# A nanobody interface with pyroglutamyl-peptidase I

The starting design was a 126-residue nanobody modelled against pyroglutamyl-peptidase I, with all three of its complementarity-determining regions (CDRs) touching the target.

Target sequence: MTTRKCLTCYKIYIYFIIFYESPVYSSLCFKELKKLGLGKDIDLHVYEVPVDYQAVQSLIPSLWKQYHPQLVVHVGVSGMATTVTLEKCGRNHGYKGLDNSRFCPHSQCCIEGGPDCIDSVIDMESVCKRVTASGLGVAVSVSKDAGRYLCDFTYYTSLYLSHGHSAFIHVPPIEKPYSGVDLGRALQAIIQEMLDMLDQTEEKIHCQCVH

Starting nanobody: EVQLVESGGGVVQPGGSLRLSCAASGFTISDYVLYWYRQAAGIERELIASINTGGNTNYVDSVKGRFTISRDNSENTMYLQMNSLRAEDTGLYYCARLTLEGSGGPGGIGRFTPYWGQGTLVTVSS

Numbering is sequential along each chain and follows no antibody scheme. CDR3 lay along the target strand formed by Val46, Tyr47 and Glu48, making backbone hydrogen bonds to it and reaching Lys34 on a nearby helix. CDR1 and CDR2 met the target around Asp52 and Gln54, while CDR2 and the framework touched its loop from Ser101 to Phe103.

All structures and effects were computed, so each verdict came from a predicted interface rather than an experiment. Every variant was made from, and compared with, the best design so far.

## CDR3 along the target strand

G104H placed a histidine in CDR3, where Gly104 had made a backbone-to-backbone hydrogen bond with target Val46. The mutation was expected to hurt and was not kept. The nanobody could no longer be placed with confidence, perhaps because this close approach left little room for a bulky side chain.

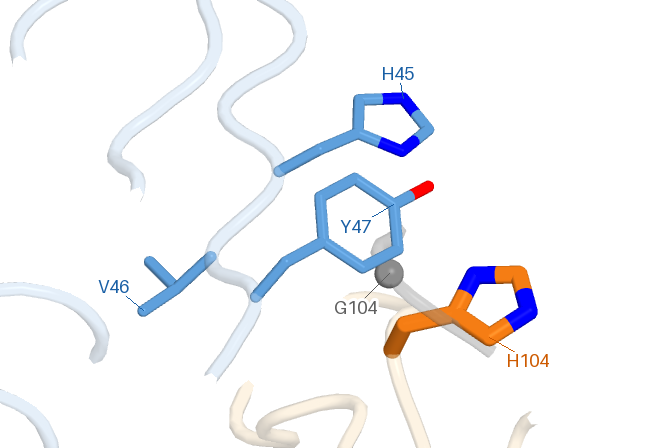
G104H beside target His45, Val46 and Tyr47, with the old residue in gray, the new one in orange and the target in blue. Only one of the repeated predictions is pictured each time, with dashes for its possible hydrogen bonds; some don't hold up in repeat predictions, and the text doesn't count them.

I109F+R111K changed two CDR3 residues: Ile109 had rested against target Phe30, Val46 and Glu48, and Arg111 had formed a salt bridge with Glu48. The pair was expected to hurt and was discarded. No reliable pose emerged. Hydrophobicity and charge were conserved, so shape may have mattered at one or both positions.

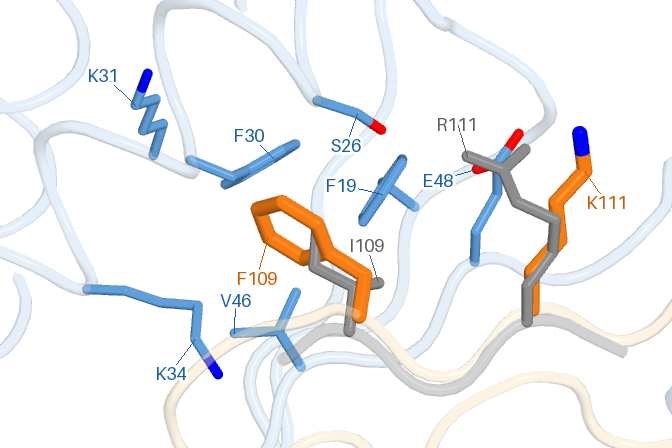
I109F+R111K among target residues including Phe30, Val46 and Glu48.

Y59R+G108R introduced arginines at CDR2 Tyr59, which had grazed target Phe103, and CDR3 Gly108, whose backbone had hydrogen-bonded to target Lys34. Expected to hurt, the combination was dropped. Its placement was uncertain. Added positive charge near the lysine could have been unfavorable, but neither mutation was tested alone.

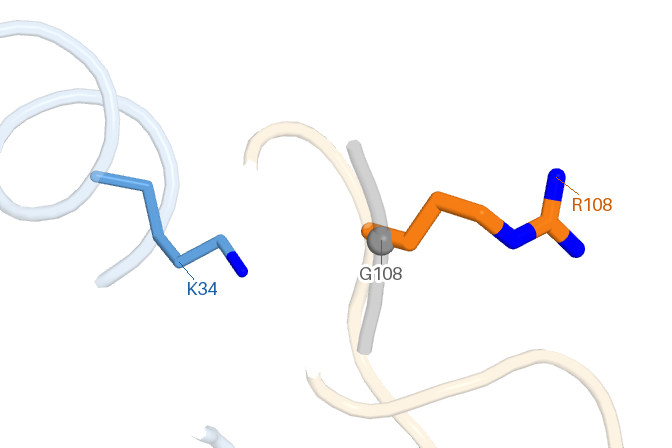
G108R next to target Lys34.

In N52L+G108S+R111M, the original residues had touched target Gln54 (Asn52, in CDR2), Lys34 (Gly108) and Glu48 (Arg111). This variant was expected to hurt badly, and the starting design remained the best so far. There was no dependable structure to inspect. Methionine cannot form the arginine's salt bridge, which was one possible cause among the three changes.

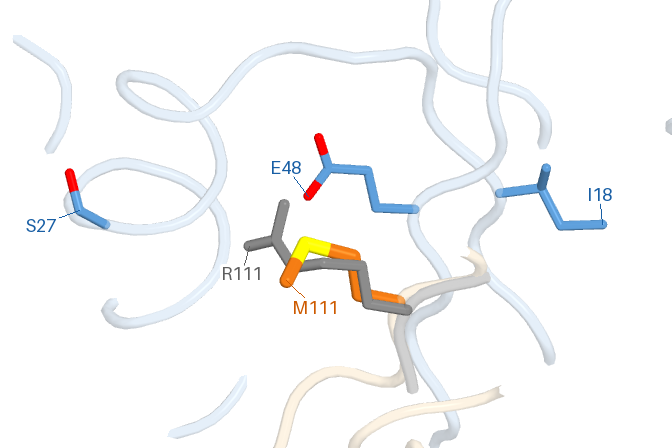
R111M with target Ile18, Ser27 and Glu48.

## CDR1, CDR2 and the target helix around Gln54

N56S+S103D+P114L altered CDR2 Asn56, which had only brushed target Gln54, and two CDR3 residues without persistent target contacts. Together the mutations were expected to help greatly, and all three were carried forward.

Ser56 hydrogen-bonded to target His106 and, through its backbone, to Gln54. The Asp103 backbone bonded to target His45 and Tyr47, while Leu114 made no lasting contact. Binder Asn52 gained hydrogen bonds to target Gln54 and Gln57, although binder Phe112 lost its Tyr47 packing and its backbone bond to Glu48. A richer polar network probably explained the gain, but no single mutation could be credited.

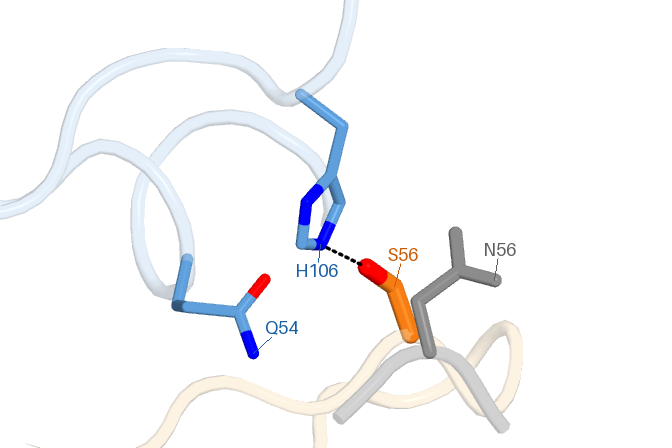
N56S near target Gln54 and His106, with the old binder laid onto the new pose.

G54Y added an aromatic ring in CDR2, where Gly54 had made marginal contact with target Ser58. It was expected to help and joined the best design so far. Tyr54 lightly touched target Gln57, Ser58 and Pro61. Binder Val33 gained packing against target Ala55, and binder Ser56 gained a hydrogen bond to target Gln54 as Asn52 lost one. The benefit may have come partly from this resettling against the helix.

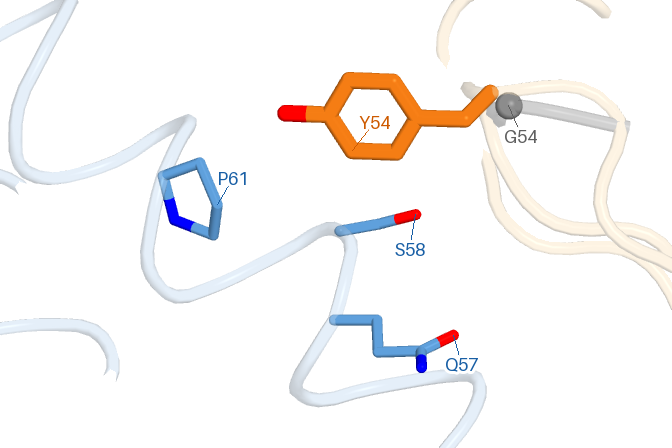
G54Y alongside target Gln57, Ser58 and Pro61.

T53Q+G108K+R111T spanned CDR2 and CDR3. Thr53 had packed against target Ser58 and bonded to it through both backbone and side chain. Gly108 had bonded to target Lys34, and Arg111 to Ser26 and Glu48. The set was expected to hurt severely and was rejected. Lys108 retained its backbone bond, but Gln53 and Thr111 kept only packing contacts, suggesting that the lost hydrogen bonds and salt bridge were costly.

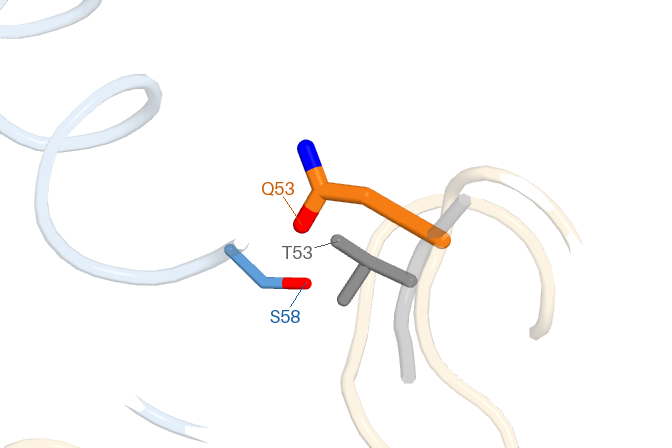
T53Q facing target Ser58.

Y35M+Y59I replaced CDR1 Tyr35, a hydrogen-bond partner of target Asp52, and CDR2 Tyr59, at the fringe of target Phe103. Exchanging both tyrosines was expected to hurt a great deal, so they stayed. Each replacement touched the target only faintly, and framework Leu47 shifted from target Ser101 and Phe103 to Gln54. Loss of the hydroxyl that bonded to Asp52 was a plausible cause, though not an isolated one.

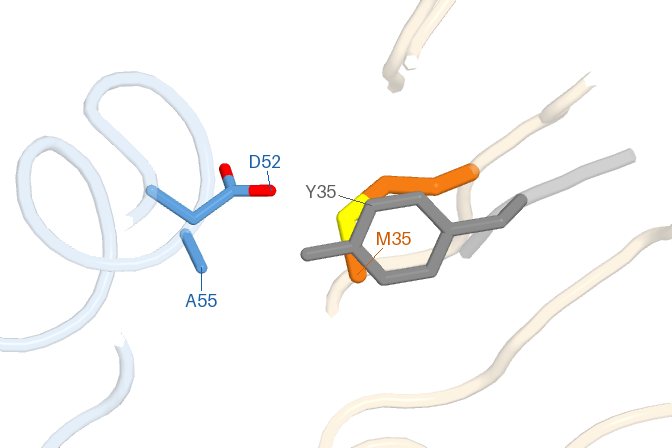
Y35M near target Asp52 and Ala55.

## The CDR3 glycines and accompanying positions

V33T+S56Q+G104W changed one residue in each CDR. Val33 had packed against target Ala55, Ser56 had bonded to Gln54, and the Gly104 backbone had bonded to Lys34 and Val46. The variant was expected to hurt strongly and was abandoned. It yielded no trustworthy pose. As with histidine, bulk at position 104 may have disrupted the loop, although the other mutations could also have contributed.

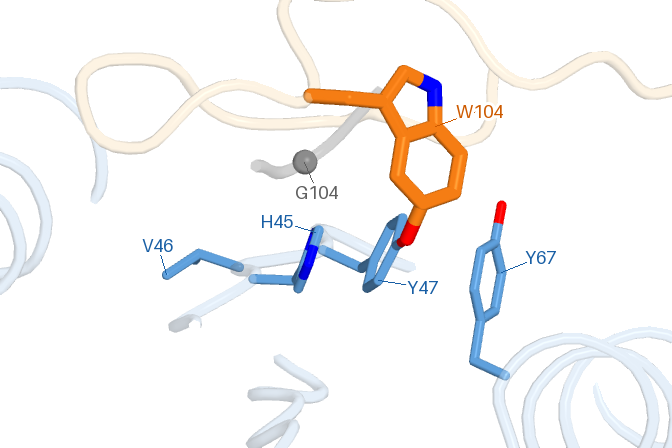
G104W with target His45, Val46, Tyr47 and Tyr67.

G105V put a branched side chain on the next glycine, another backbone partner of target Lys34. Valine was expected to hurt, and glycine was retained. Val105 had no stable target contact, and binder Asp103 traded its backbone bonds to target His45 and Tyr47 for side-chain bonds to Tyr47 and Tyr67. Valine's narrower range of backbone angles probably reshaped the loop.

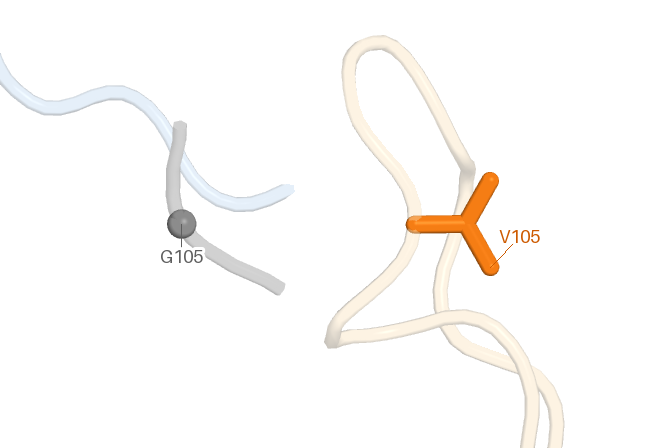
G105V, with the old binder laid onto the new pose and no target residue close enough to draw.

G108A added a methyl group at a further glycine bonded to target Lys34. It was expected neither to help nor to hurt appreciably, and was not adopted. Ala108 made the same backbone bond, suggesting that this position did not strictly require glycine.

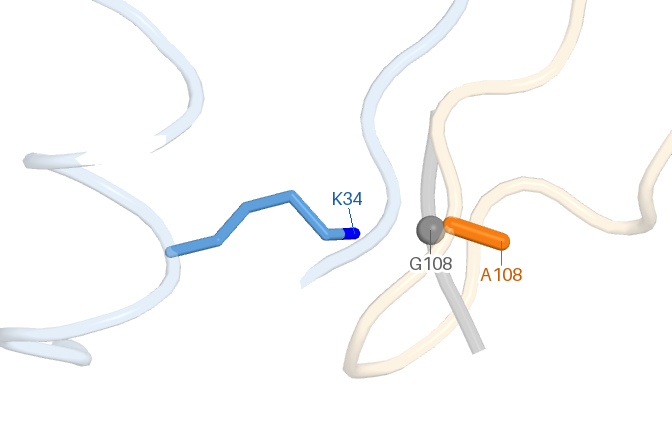
G108A beside target Lys34.

S50T+G110A enlarged CDR2 Ser50, which had hydrogen-bonded to target Gln54, and CDR3 Gly110, which had paired with the backbone of target Val46 and Glu48. The two were expected to help, and the variant became the best design so far. Thr50 packed against Gln54 in place of the hydrogen bond. Ala110 preserved the pairing and added contact with target Tyr47, which binder Phe112 also regained. Either added methyl group, or both, may have improved the fit.

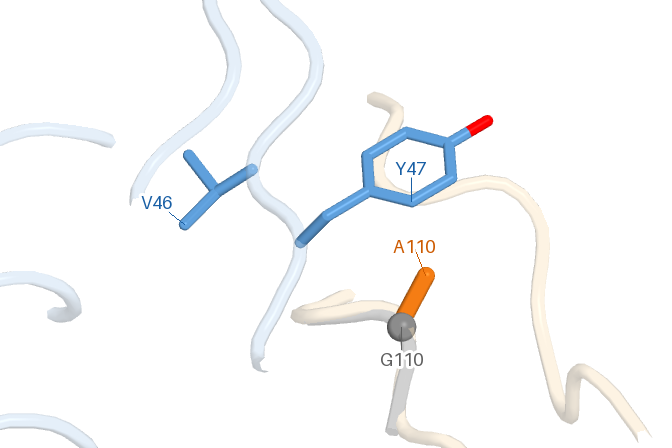
G110A next to target Val46 and Tyr47.

## The nonpolar surface around target Leu59

L98S substituted a small polar residue for CDR3 Leu98, which had lain against target Ala55 and Leu59. This single change was expected to hurt greatly and was discarded. Ser98 made no sustained contact, and binder Val33 also lost its packing against Ala55. The leucine probably covered a hydrophobic patch that serine was too short and polar to bury.

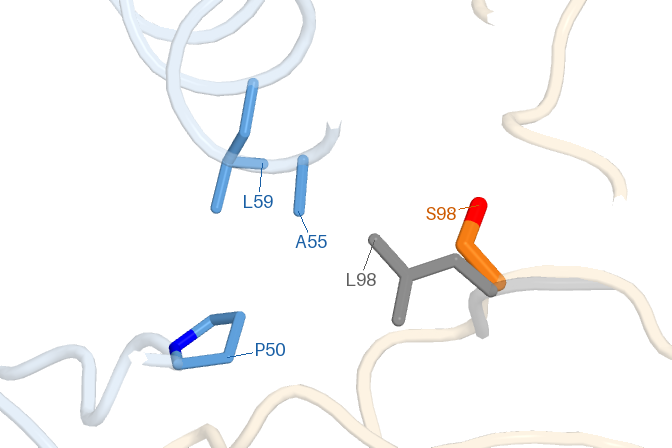
L98S among target Pro50, Ala55 and Leu59.

V33L+P106Q+F112H combined one CDR1 mutation with two in CDR3. Val33 had contacted target Ala55, Pro106 had skimmed Lys34, and Phe112 had nestled among Tyr47, Val49, Pro50 and Leu59. The combination, expected to hurt severely, was not kept. Leu33 reached Gln54 as well as Ala55, but His112 retained only Pro50 and Leu59, and binder Tyr35 lost its bond to target Asp52. The more polar ring at 112 or crowding at 33 could have been responsible.

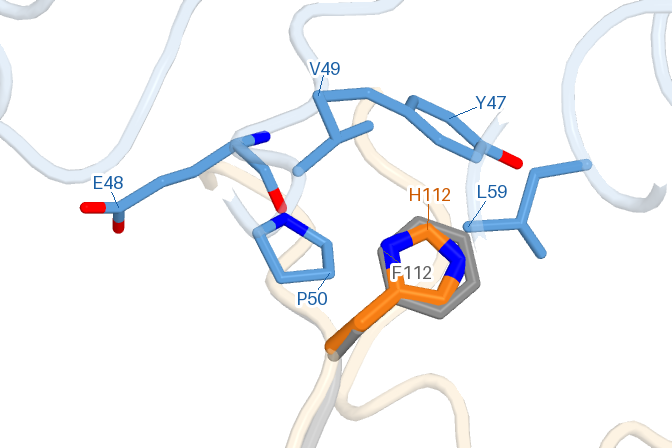
F112H with target Tyr47, Glu48, Val49, Pro50 and Leu59.

## The CDR2 edge

T57F introduced a ring at Thr57, whose backbone had hydrogen-bonded to target His106. It was expected to make little difference, and threonine stayed. Phe57 lost that bond and merely grazed target Gln54. The contacts did not explain why the loss was tolerated.

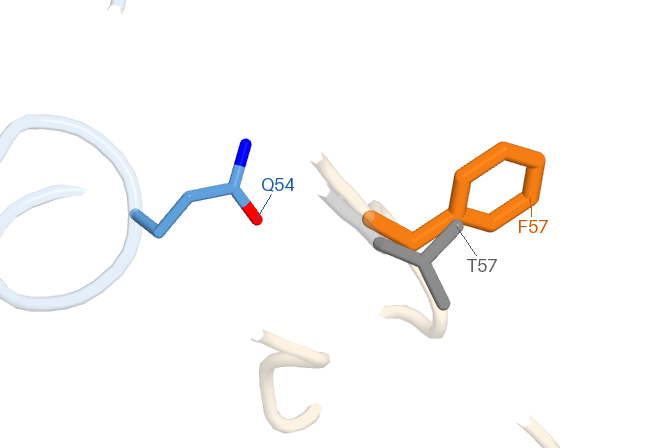
T57F near target Gln54.

Y54D placed an acid at binder Tyr54, which by then packed against target Gln57. Aspartate was expected to hurt badly and was rejected. The complex could not be modelled confidently. Because glycine had supported a pose here, losing the ring seemed an incomplete explanation, and a negative charge close to the helix may have been unfavorable in itself.

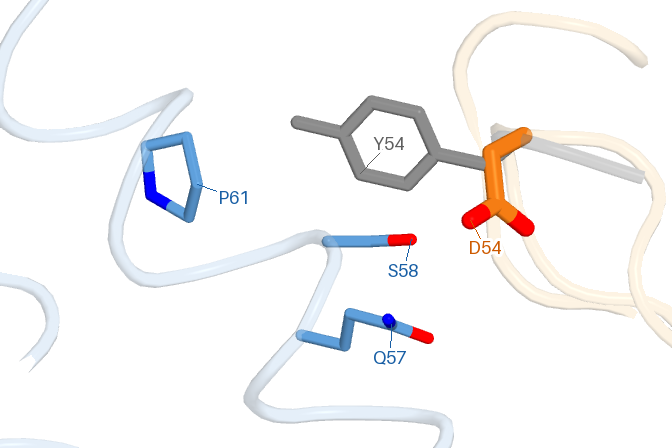
Y54D near target Gln57, Ser58 and Pro61, with the variant laid onto the earlier design's pose.

## The whole interface

The best design overall carried S50T+G54Y+N56S+S103D+G110A+P114L. Relative to the start, these mutations together were expected to help greatly, and the interface was predicted with confidence.

Final nanobody: EVQLVESGGGVVQPGGSLRLSCAASGFTISDYVLYWYRQAAGIERELIATINTYGSTNYVDSVKGRFTISRDNSENTMYLQMNSLRAEDTGLYYCARLTLEGDGGPGGIARFTLYWGQGTLVTVSS

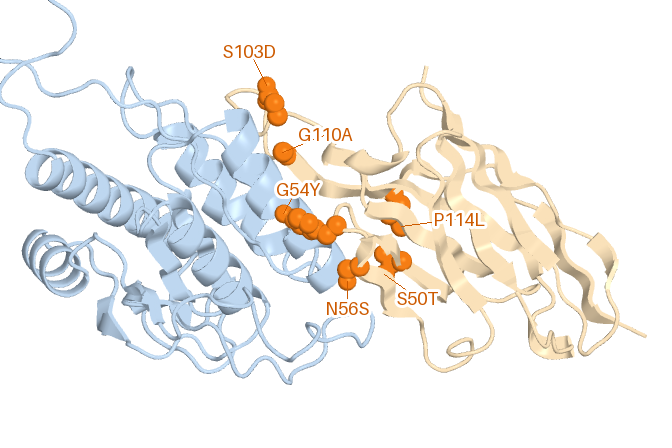
The final complex, with the target in pale blue, the binder in pale orange and side chains that differ from the start as orange spheres.

The predictions favored a CDR3 whose backbone paired with target Val46 and Glu48 and bonded to Lys34. Glycine suited binder positions 104 and 105, whereas alanine fitted at 108 and 110. Hydrophobic Leu98 and Phe112 covered the surface around target Leu59, Leu100 and Ile109 lay against the strand, and Arg111 supplied a positive partner for Glu48. Among these larger side chains, only Leu98 was tested alone.

Around the target helix from Gln54 to Ser58, the predictions favored compact packing residues at binder positions 33 and 50, short hydrogen-bonding residues at 52, 53 and 56, and tyrosine at 54. Binder Tyr35 offered a hydroxyl to target Asp52, while binder Leu47, Asn58 and Val60 packed against target Phe103.

Single mutations argued against bulk at binder position 104, valine at 105, a small polar residue at 98 and an acid at 54. Combined mutations argued, less directly, against replacing binder Tyr35, Thr53, Arg111 or Phe112.